# Mutations in an antibody Fv against a phage head-tail joining protein

The target is a phage head-tail joining protein from Pseudonocardiaceae: MWWVVVEEQRGGGEARTWSVTETKPAGGDREHADEVARRLAFGHRPVHPASVEERKVLRVGEGYLVIATGRTGSGHFRVTLGETVAEPA

Starting Fv, with heavy (HC) and light (LC) chains each numbered sequentially: VH: QVQLVQSGAEVKKPGSSVKVSCKASGYTFSNSGLHWVRQAPGQGLEWIGWIYPGAGVTEYNEKFKGKATITADESTNTAYMELSSLRSEDTAVYYCARNLGESPLEYWGQGTLVTVSS VL: DIQMTQSPSTLSASVGDRVTITCRSSQSVTNYDGINRLEWYQQKPGKAPKLLIYKASSLQSGVPARFSGSGSGTEFTLTISSLQPDDFATYYCFQGYKYPDTFGQGTKVEVK

Predicted complex (target, then binder):
Amino acid sequence: MWWVVVEEQRGGGEARTWSVTETKPAGGDREHADEVARRLAFGHRPVHPASVEERKVLRVGEGYLVIATGRTGSGHFRVTLGETVAEPA
Amino acid sequence: QVQLVQSGAEVKKPGSSVKVSCKASGYTFSNSGLHWVRQAPGQGLEWIGWIYPGAGVTEYNEKFKGKATITADESTNTAYMELSSLRSEDTAVYYCARNLGESPLEYWGQGTLVTVSS
Amino acid sequence: DIQMTQSPSTLSASVGDRVTITCRSSQSVTNYDGINRLEWYQQKPGKAPKLLIYKASSLQSGVPARFSGSGSGTEFTLTISSLQPDDFATYYCFQGYKYPDTFGQGTKVEVK
Repeated sequence: MWWVVVEEQRGGGEARTWSVTETKPAGGDREHADEVARRLAFGHRPVHPASVEERKVLRVGEGYLVIATGRTGSGHFRVTLGETVAEPA
Repeated sequence: QVQLVQSGAEVKKPGSSVKVSCKASGYTFSNSGLHWVRQAPGQGLEWIGWIYPGAGVTEYNEKFKGKATITADESTNTAYMELSSLRSEDTAVYYCARNLGESPLEYWGQGTLVTVSS
Repeated sequence: DIQMTQSPSTLSASVGDRVTITCRSSQSVTNYDGINRLEWYQQKPGKAPKLLIYKASSLQSGVPARFSGSGSGTEFTLTISSLQPDDFATYYCFQGYKYPDTFGQGTKVEVK
């Protein structure tokens, strides 16, 4: 079972934490999961900046680092793939 | 200065197709999302979808999947929307507008009237 | 899909009136940090929409101070404190929080 995960900062100032903000199930097909990840890298609306004007999408390993620039600043988020690790019965 | 200039009005027969263009200037076309919005005569605004031109990544309103195809040509800074199998209910003004899939839609093209009649 | 419902659909008013338009969403359009992904647009016949307010309450550059927005979550309000002749138009709320992006059905503000 593949998942696509978005990690980004949320909260303000010194209270900001690096958090998982999206977890999307992507089924058993790795190629489908890759497609979901790519769509999120270009389409995900980050918490910061809330008004993104441009984004720079970088392939990092099998996932993405996205640098988003808005009217009052910039932020970044990561899109990563994860496969569920099955536990023995 | 951001500017979006659309192709001129079109009159089409049912069953045909049309391709509306939107030429962008004043910003980095490849790194920014571009949206299409329609407005039928006397009706409100409907979001059709968007494209991120640098990667060709699109999102569509499910209502318009199979009807609209959004593309971009980075060499000419031009986005396109093709409407297929035209019907009279496809008669509308079609706008392009800029943002990166986020609020606000600050810059709008002038609109392209597509009229579908026999 | 997030449905956006405006009230009223049509509003008759005179110059100088205080005008209030409401917009209700079927789901919250507020993000994890309390930022409202809600906008207000003005449209005049034959012209493209014009952004008035973003993030529910932030005034776009060049928009007169008589326009204001408020609200959070699922209920939002556009207010014109003293209606001017230039303000007779149709107003739309819009959410860009979740795909597909959606507009309200519009509120036409017309001369009483």

All structures and binding effects are computed rather than measured, and may be mistaken.

1. The first variant combines HC Glu59Asp with LC Ile35Val. HC Glu59 forms a salt bridge with target Arg39, and LC Ile35 rests against target Ala50. Predicted binding improves, and this variant becomes the parent sequence. The shorter aspartate keeps the bridge and also packs against the arginine, while the valine makes no lasting contact. Hydrogen bonds from HC Ser32 and Thr58 are lost, so the contacts do not readily explain the gain.

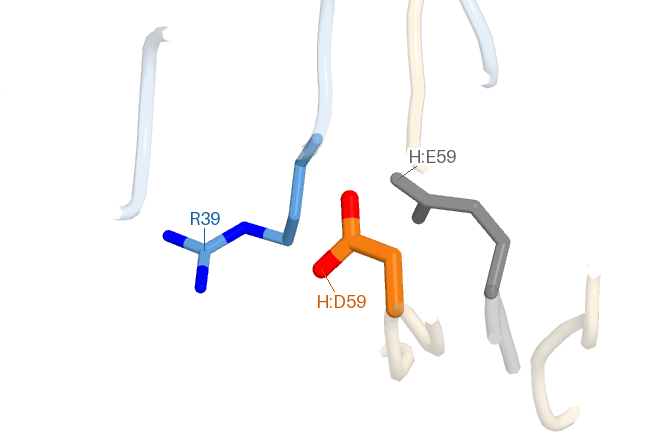
HC Glu59Asp beside target Arg39, with the old side chain in gray, the new one in orange and the target in blue. Throughout, dashed lines are the polar contacts of just the one model drawn; the text counts only contacts that most of the models share.

2. LC Tyr99Gly is paired with LC Asp101Ile. The tyrosine packs against and hydrogen-bonds to target Gly43 and Arg45, and the aspartate forms a salt bridge with that arginine. Modelled binding after these mutations deteriorates sharply, and the parent sequence is kept. The variant cannot be placed reliably on the target, plausibly because target Arg45 loses both a packing surface and a countercharge.

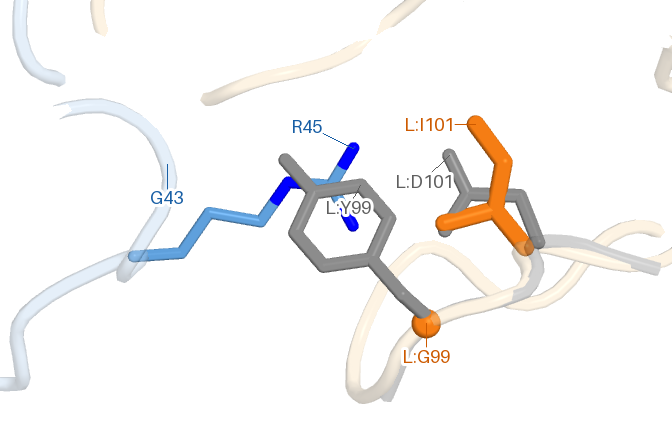
LC Tyr99Gly and Asp101Ile laid onto the parent pose, with target Gly43 and Arg45.

3. HC Val57Leu accompanies LC Tyr32Thr. The valine lies against target Arg38, Arg39 and Phe42. The tyrosine covers target Arg10, Thr21 and Val47 and hydrogen-bonds to the Thr21 backbone. This variant is expected to bind far less tightly than the parent sequence and is dropped. No dependable binding geometry emerges. Threonine may be too small to replace the ring, or leucine may crowd the target helix.

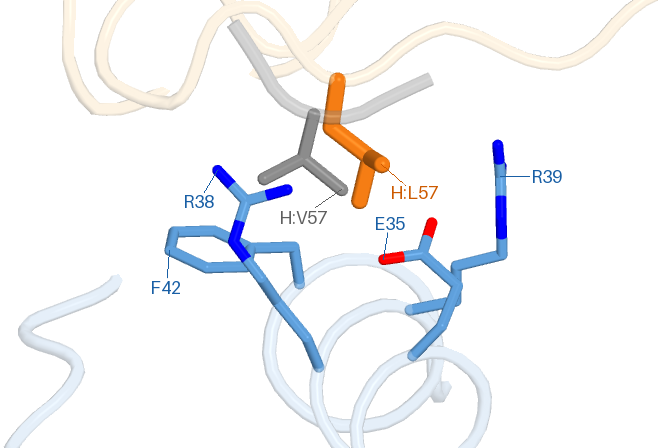
HC Val57Leu with target Glu35, Arg38, Arg39 and Phe42.

4. HC Glu102Ala and LC Asp33Met replace two acidic residues. The glutamate only grazes target Ala50 and Ser51. The aspartate contacts target Arg10 and Val47 and hydrogen-bonds to target His48 and the Gly11 backbone. The variant is predicted to bind worse and is set aside. Alanine makes only marginal contacts, while methionine lies against target Arg10, Gly11 and Val47 without either hydrogen bond. Losing those bonds is a likely cause, although removing negative charge near an arginine-rich surface could matter at both positions.

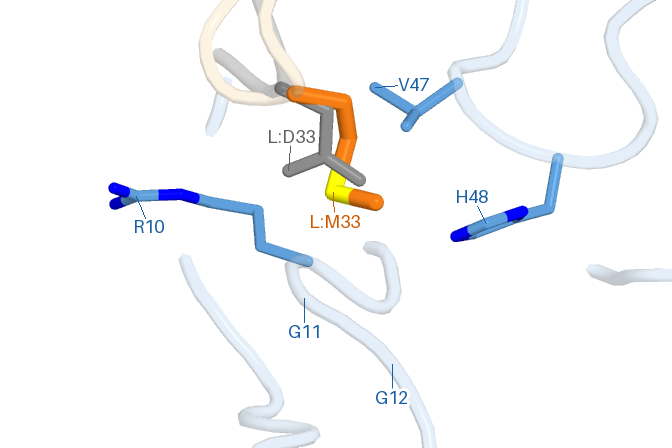
LC Asp33Met with target Arg10, Gly11, Gly12, Val47 and His48.

5. HC His35Tyr enlarges a residue that just brushes target Arg45. Once it is introduced, the computed interaction persists at about the same strength, and the parent sequence stays. The tyrosine has no stable target contact. HC Ser32 regains its hydrogen bond to the target Glu53 backbone, while LC Tyr99 stops packing against target Gly43. The mutated position appears peripheral to binding.

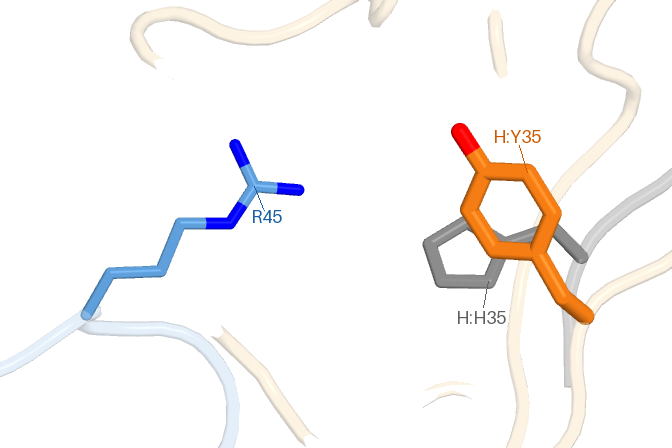
HC His35Tyr with target Arg45.

6. HC Asp59Gly removes the side chain that packs against target Arg39 and pairs with its charge. The variant shows essentially unchanged predicted binding, and the aspartate is retained. Glycine scarcely reaches the arginine, suggesting that this salt bridge contributes little, as is common when water competes for both charges. This also cautions against crediting the gain in variant 1 to the aspartate.

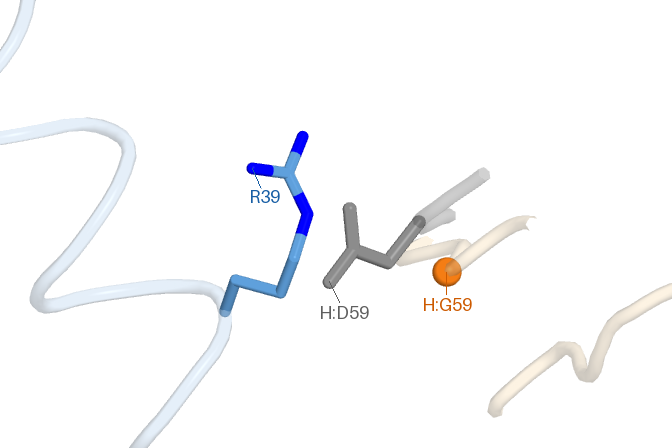
HC Asp59Gly with target Arg39.

7. LC Tyr32Gln and LC Tyr99Asn exchange two aromatic side chains for amides. The first tyrosine contacts target Arg10, Thr21 and Val47, and the second target Gly43 and Arg45. Predicted binding deteriorates greatly against the parent sequence, which is kept. The modelled arrangement is too uncertain to assign contacts. Amides can form hydrogen bonds but offer little nonpolar surface, so lost packing at either site is a reasonable explanation.

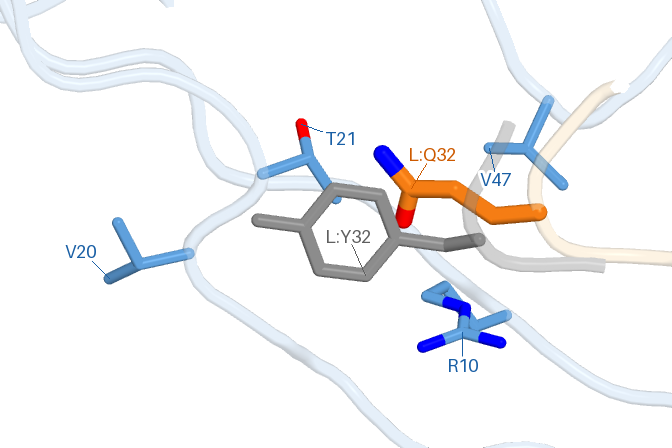
LC Tyr32Gln with target Arg10, Val20, Thr21 and Val47.

8. LC Tyr99Leu changes only the tyrosine that packs against and hydrogen-bonds to target Gly43 and Arg45. Modelled binding after this mutation remains comparable, and the tyrosine stays. Leucine preserves the packing on both residues without the hydrogen bonds, so bulk seems more important here than the hydroxyl. That fits the losses with glycine and asparagine, although each came with a second mutation.

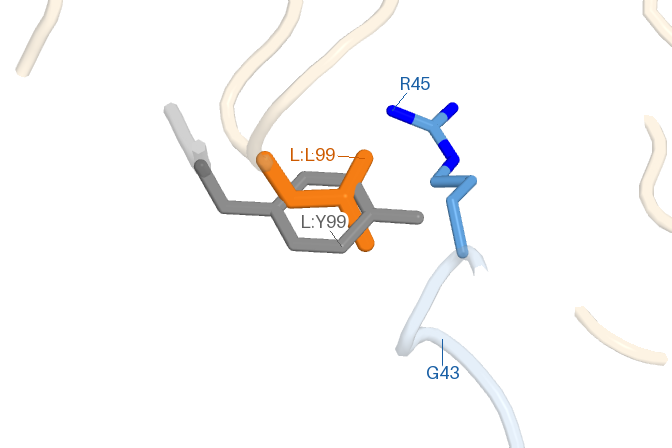
LC Tyr99Leu with target Gly43 and Arg45.

9. HC Asn31Lys is combined with LC Asp33Leu. The asparagine lightly touches target Glu53 and Glu54, while the aspartate contacts target Arg10 and Val47 and hydrogen-bonds to target Gly11 and His48. The variant is expected to bind less tightly and is not carried forward. Lysine settles against target Glu54, and leucine against target Gly11, Val47 and His48, but both hydrogen bonds disappear. The parallel with variant 4 suggests that nonpolar packing cannot replace the polar contacts of LC Asp33, though neither variant isolates that position.

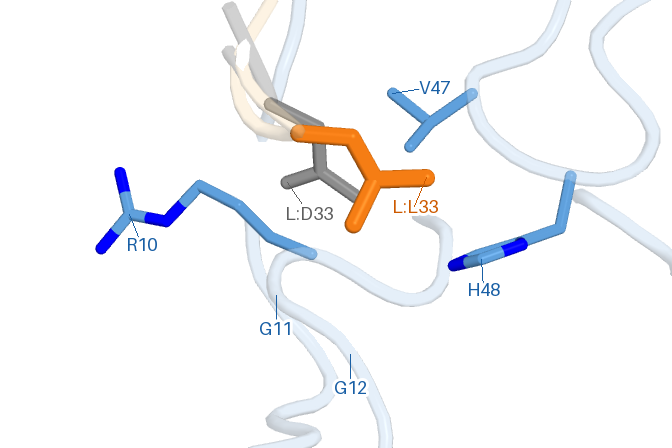
LC Asp33Leu with target Arg10, Gly11, Gly12, Val47 and His48.

10. HC Leu105Asp places a charge at a CDR-H3 position with no persistent target contact. The variant is predicted to bind far better and becomes the parent sequence. The aspartate forms a salt bridge with target Arg71 and lies against target Glu53 despite their like charges. Elsewhere, HC Glu102 gains a salt bridge with target Arg45, and HC Trp50 and the HC Thr58 backbone engage target Arg39. The gain from this single mutation probably reflects both the new charge pair and a wider resettling of the interface.

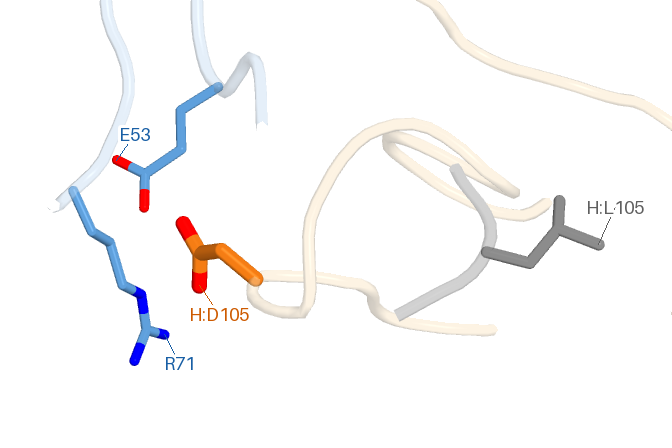
HC Leu105Asp with target Glu53 and Arg71, with the previous binder laid onto the new pose.

11. HC Asn31Thr alters a residue that now packs against target Glu54 and shares a backbone-to-backbone hydrogen bond with target Arg55. With threonine in place, the predicted interaction holds at about the same strength, and the asparagine is kept. The backbone bond survives, but the packing does not. Target Arg39 gains contact with HC Val57 while losing HC Trp50 and its bridge to HC Asp59. A contact made through the main chain may explain the tolerance.

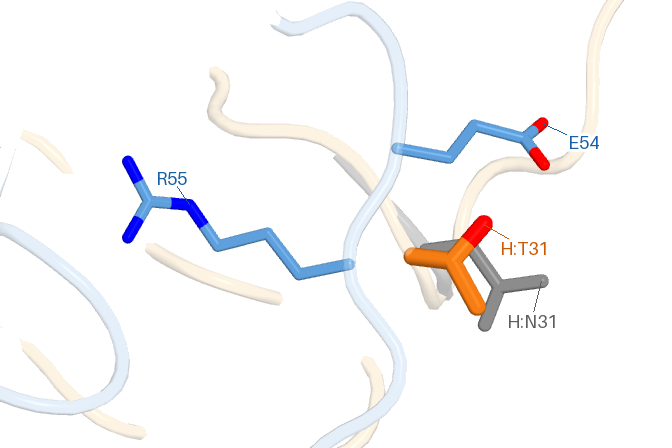
HC Asn31Thr with target Glu54 and Arg55.

12. HC Asp105Glu lengthens the acid that pairs with target Arg71 and sits against target Glu53. The variant shows similar computed binding, so the aspartate remains. Glutamate keeps the salt bridge, adds packing against the arginine and stays near target Glu53. Negative charge seems to matter more here than exact reach.

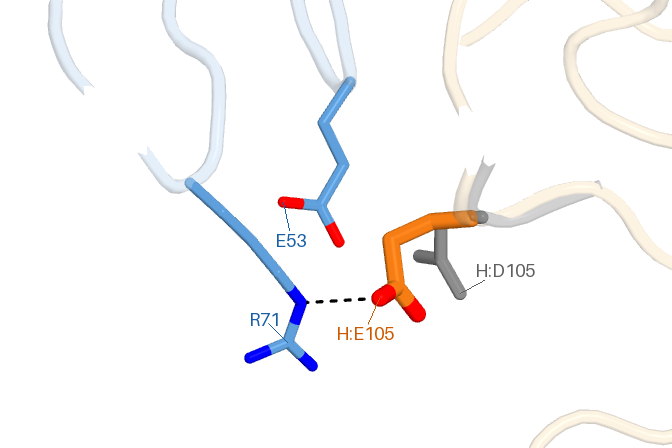
HC Asp105Glu with target Glu53 and Arg71.

13. HC Tyr52Val is introduced with LC Arg37Phe. The tyrosine rests on target Phe42 and Arg55, while the arginine lies against target Arg45 and hydrogen-bonds to the target Ala50 backbone. Predicted binding falls steeply relative to the parent sequence, which is retained. No trustworthy complex is obtained. Valine lacks the ring's broad surface and the phenylalanine side chain cannot donate a hydrogen bond, so either mutation could be responsible.

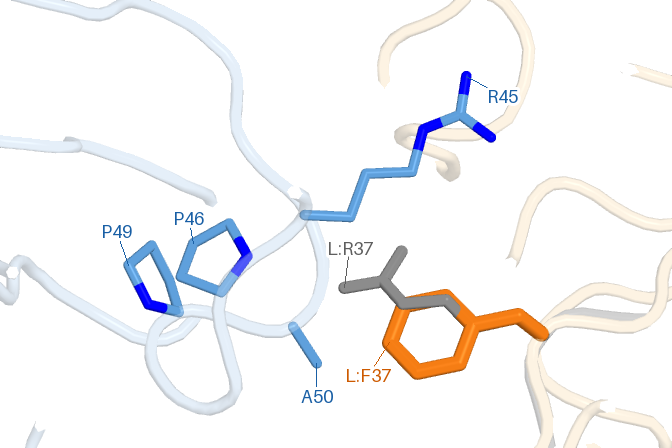
LC Arg37Phe with target Arg45, Pro46, Pro49 and Ala50.

14. HC Gly33Asn is paired with HC Ser103Asp. The glycine has no consistent target contact, and the serine touches target Glu53. Modelled binding after these mutations improves, and both enter the parent sequence. The asparagine hydrogen-bonds to the target Phe42 backbone, and the aspartate's backbone bonds to target Ser51. HC Thr28 gains a hydrogen bond to target Glu54, as do HC Ser32 and Arg98 to the target Glu53 backbone. This network may outweigh contacts lost at target Arg38 and Arg39, but neither mutation can be credited alone.

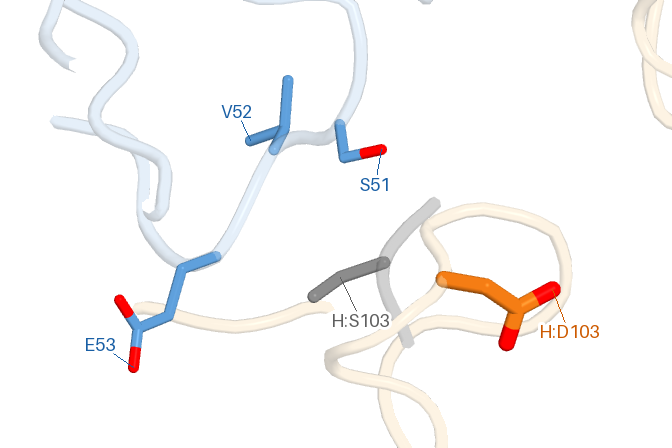
HC Ser103Asp with target Ser51, Val52 and Glu53.

15. HC Asn99Asp and LC Asn31Asp turn two amides into acids. HC Asn99 hydrogen-bonds to the target Glu53 backbone, and LC Asn31 only skims target Val47. The variant is expected to bind less tightly than the parent sequence and is discarded. LC Asp31 remains marginal, while HC Asp99 touches target Glu53 without the hydrogen bond. HC Arg98 also loses its bond there, although HC Glu102 gains a salt bridge with target Arg55. Replacing a hydrogen-bond donor with an acid beside a glutamate is a plausible cause, but the two mutations are not tested separately.

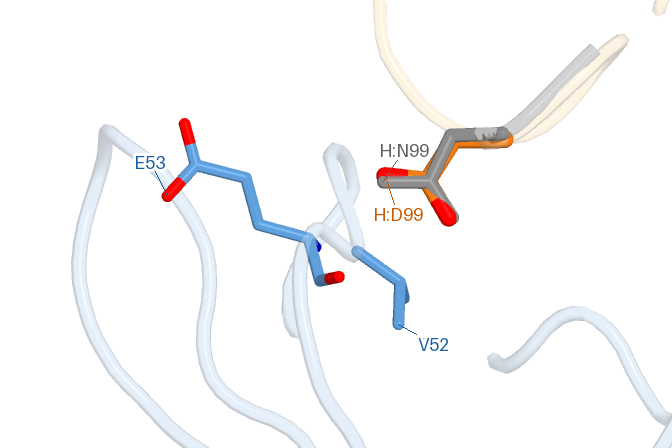
HC Asn99Asp with target Val52 and Glu53.

The best design is variant 14, which is predicted to bind far better than the starting Fv and has a confidently modelled interface. It carries HC Gly33Asn, Glu59Asp, Ser103Asp and Leu105Asp, together with LC Ile35Val.

Final sequence: VH: QVQLVQSGAEVKKPGSSVKVSCKASGYTFSNSNLHWVRQAPGQGLEWIGWIYPGAGVTDYNEKFKGKATITADESTNTAYMELSSLRSEDTAVYYCARNLGEDPDEYWGQGTLVTVSS VL: DIQMTQSPSTLSASVGDRVTITCRSSQSVTNYDGVNRLEWYQQKPGKAPKLLIYKASSLQSGVPARFSGSGSGTEFTLTISSLQPDDFATYYCFQGYKYPDTFGQGTKVEVK

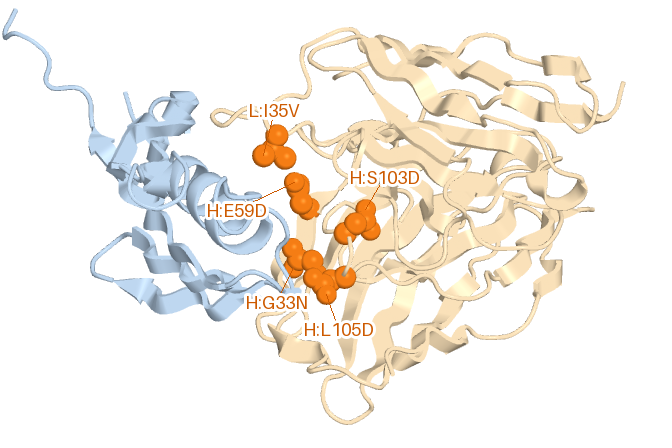
The final complex, with the target in pale blue, the binder in pale orange and side chains that differ from the start as orange spheres.

The predictions favor a binder that meets this arginine-rich surface with well-placed acids. The clearest case is HC 105, where aspartate or glutamate suits target Arg71, although the final model shows packing there without the salt bridge. HC Glu102 and LC Asp101 pair with target Arg45, and LC Asp33 with target Arg10, whereas the acid at HC 59 appears dispensable.

They also favor broad packing surfaces: HC Tyr52 against target Phe42 and Arg55, LC Tyr32 against target Arg10 and Thr21, and tyrosine or leucine at LC 99 against target Gly43 and Arg45. Hydrogen-bond donors at HC Asn33, HC Asn99 and LC Arg37 hold the target backbone. On evidence from paired mutations, the changes to avoid are small or polar replacements for those tyrosines, nonpolar residues at LC 33, 37 or 101, and an acid at HC 99 beside target Glu53.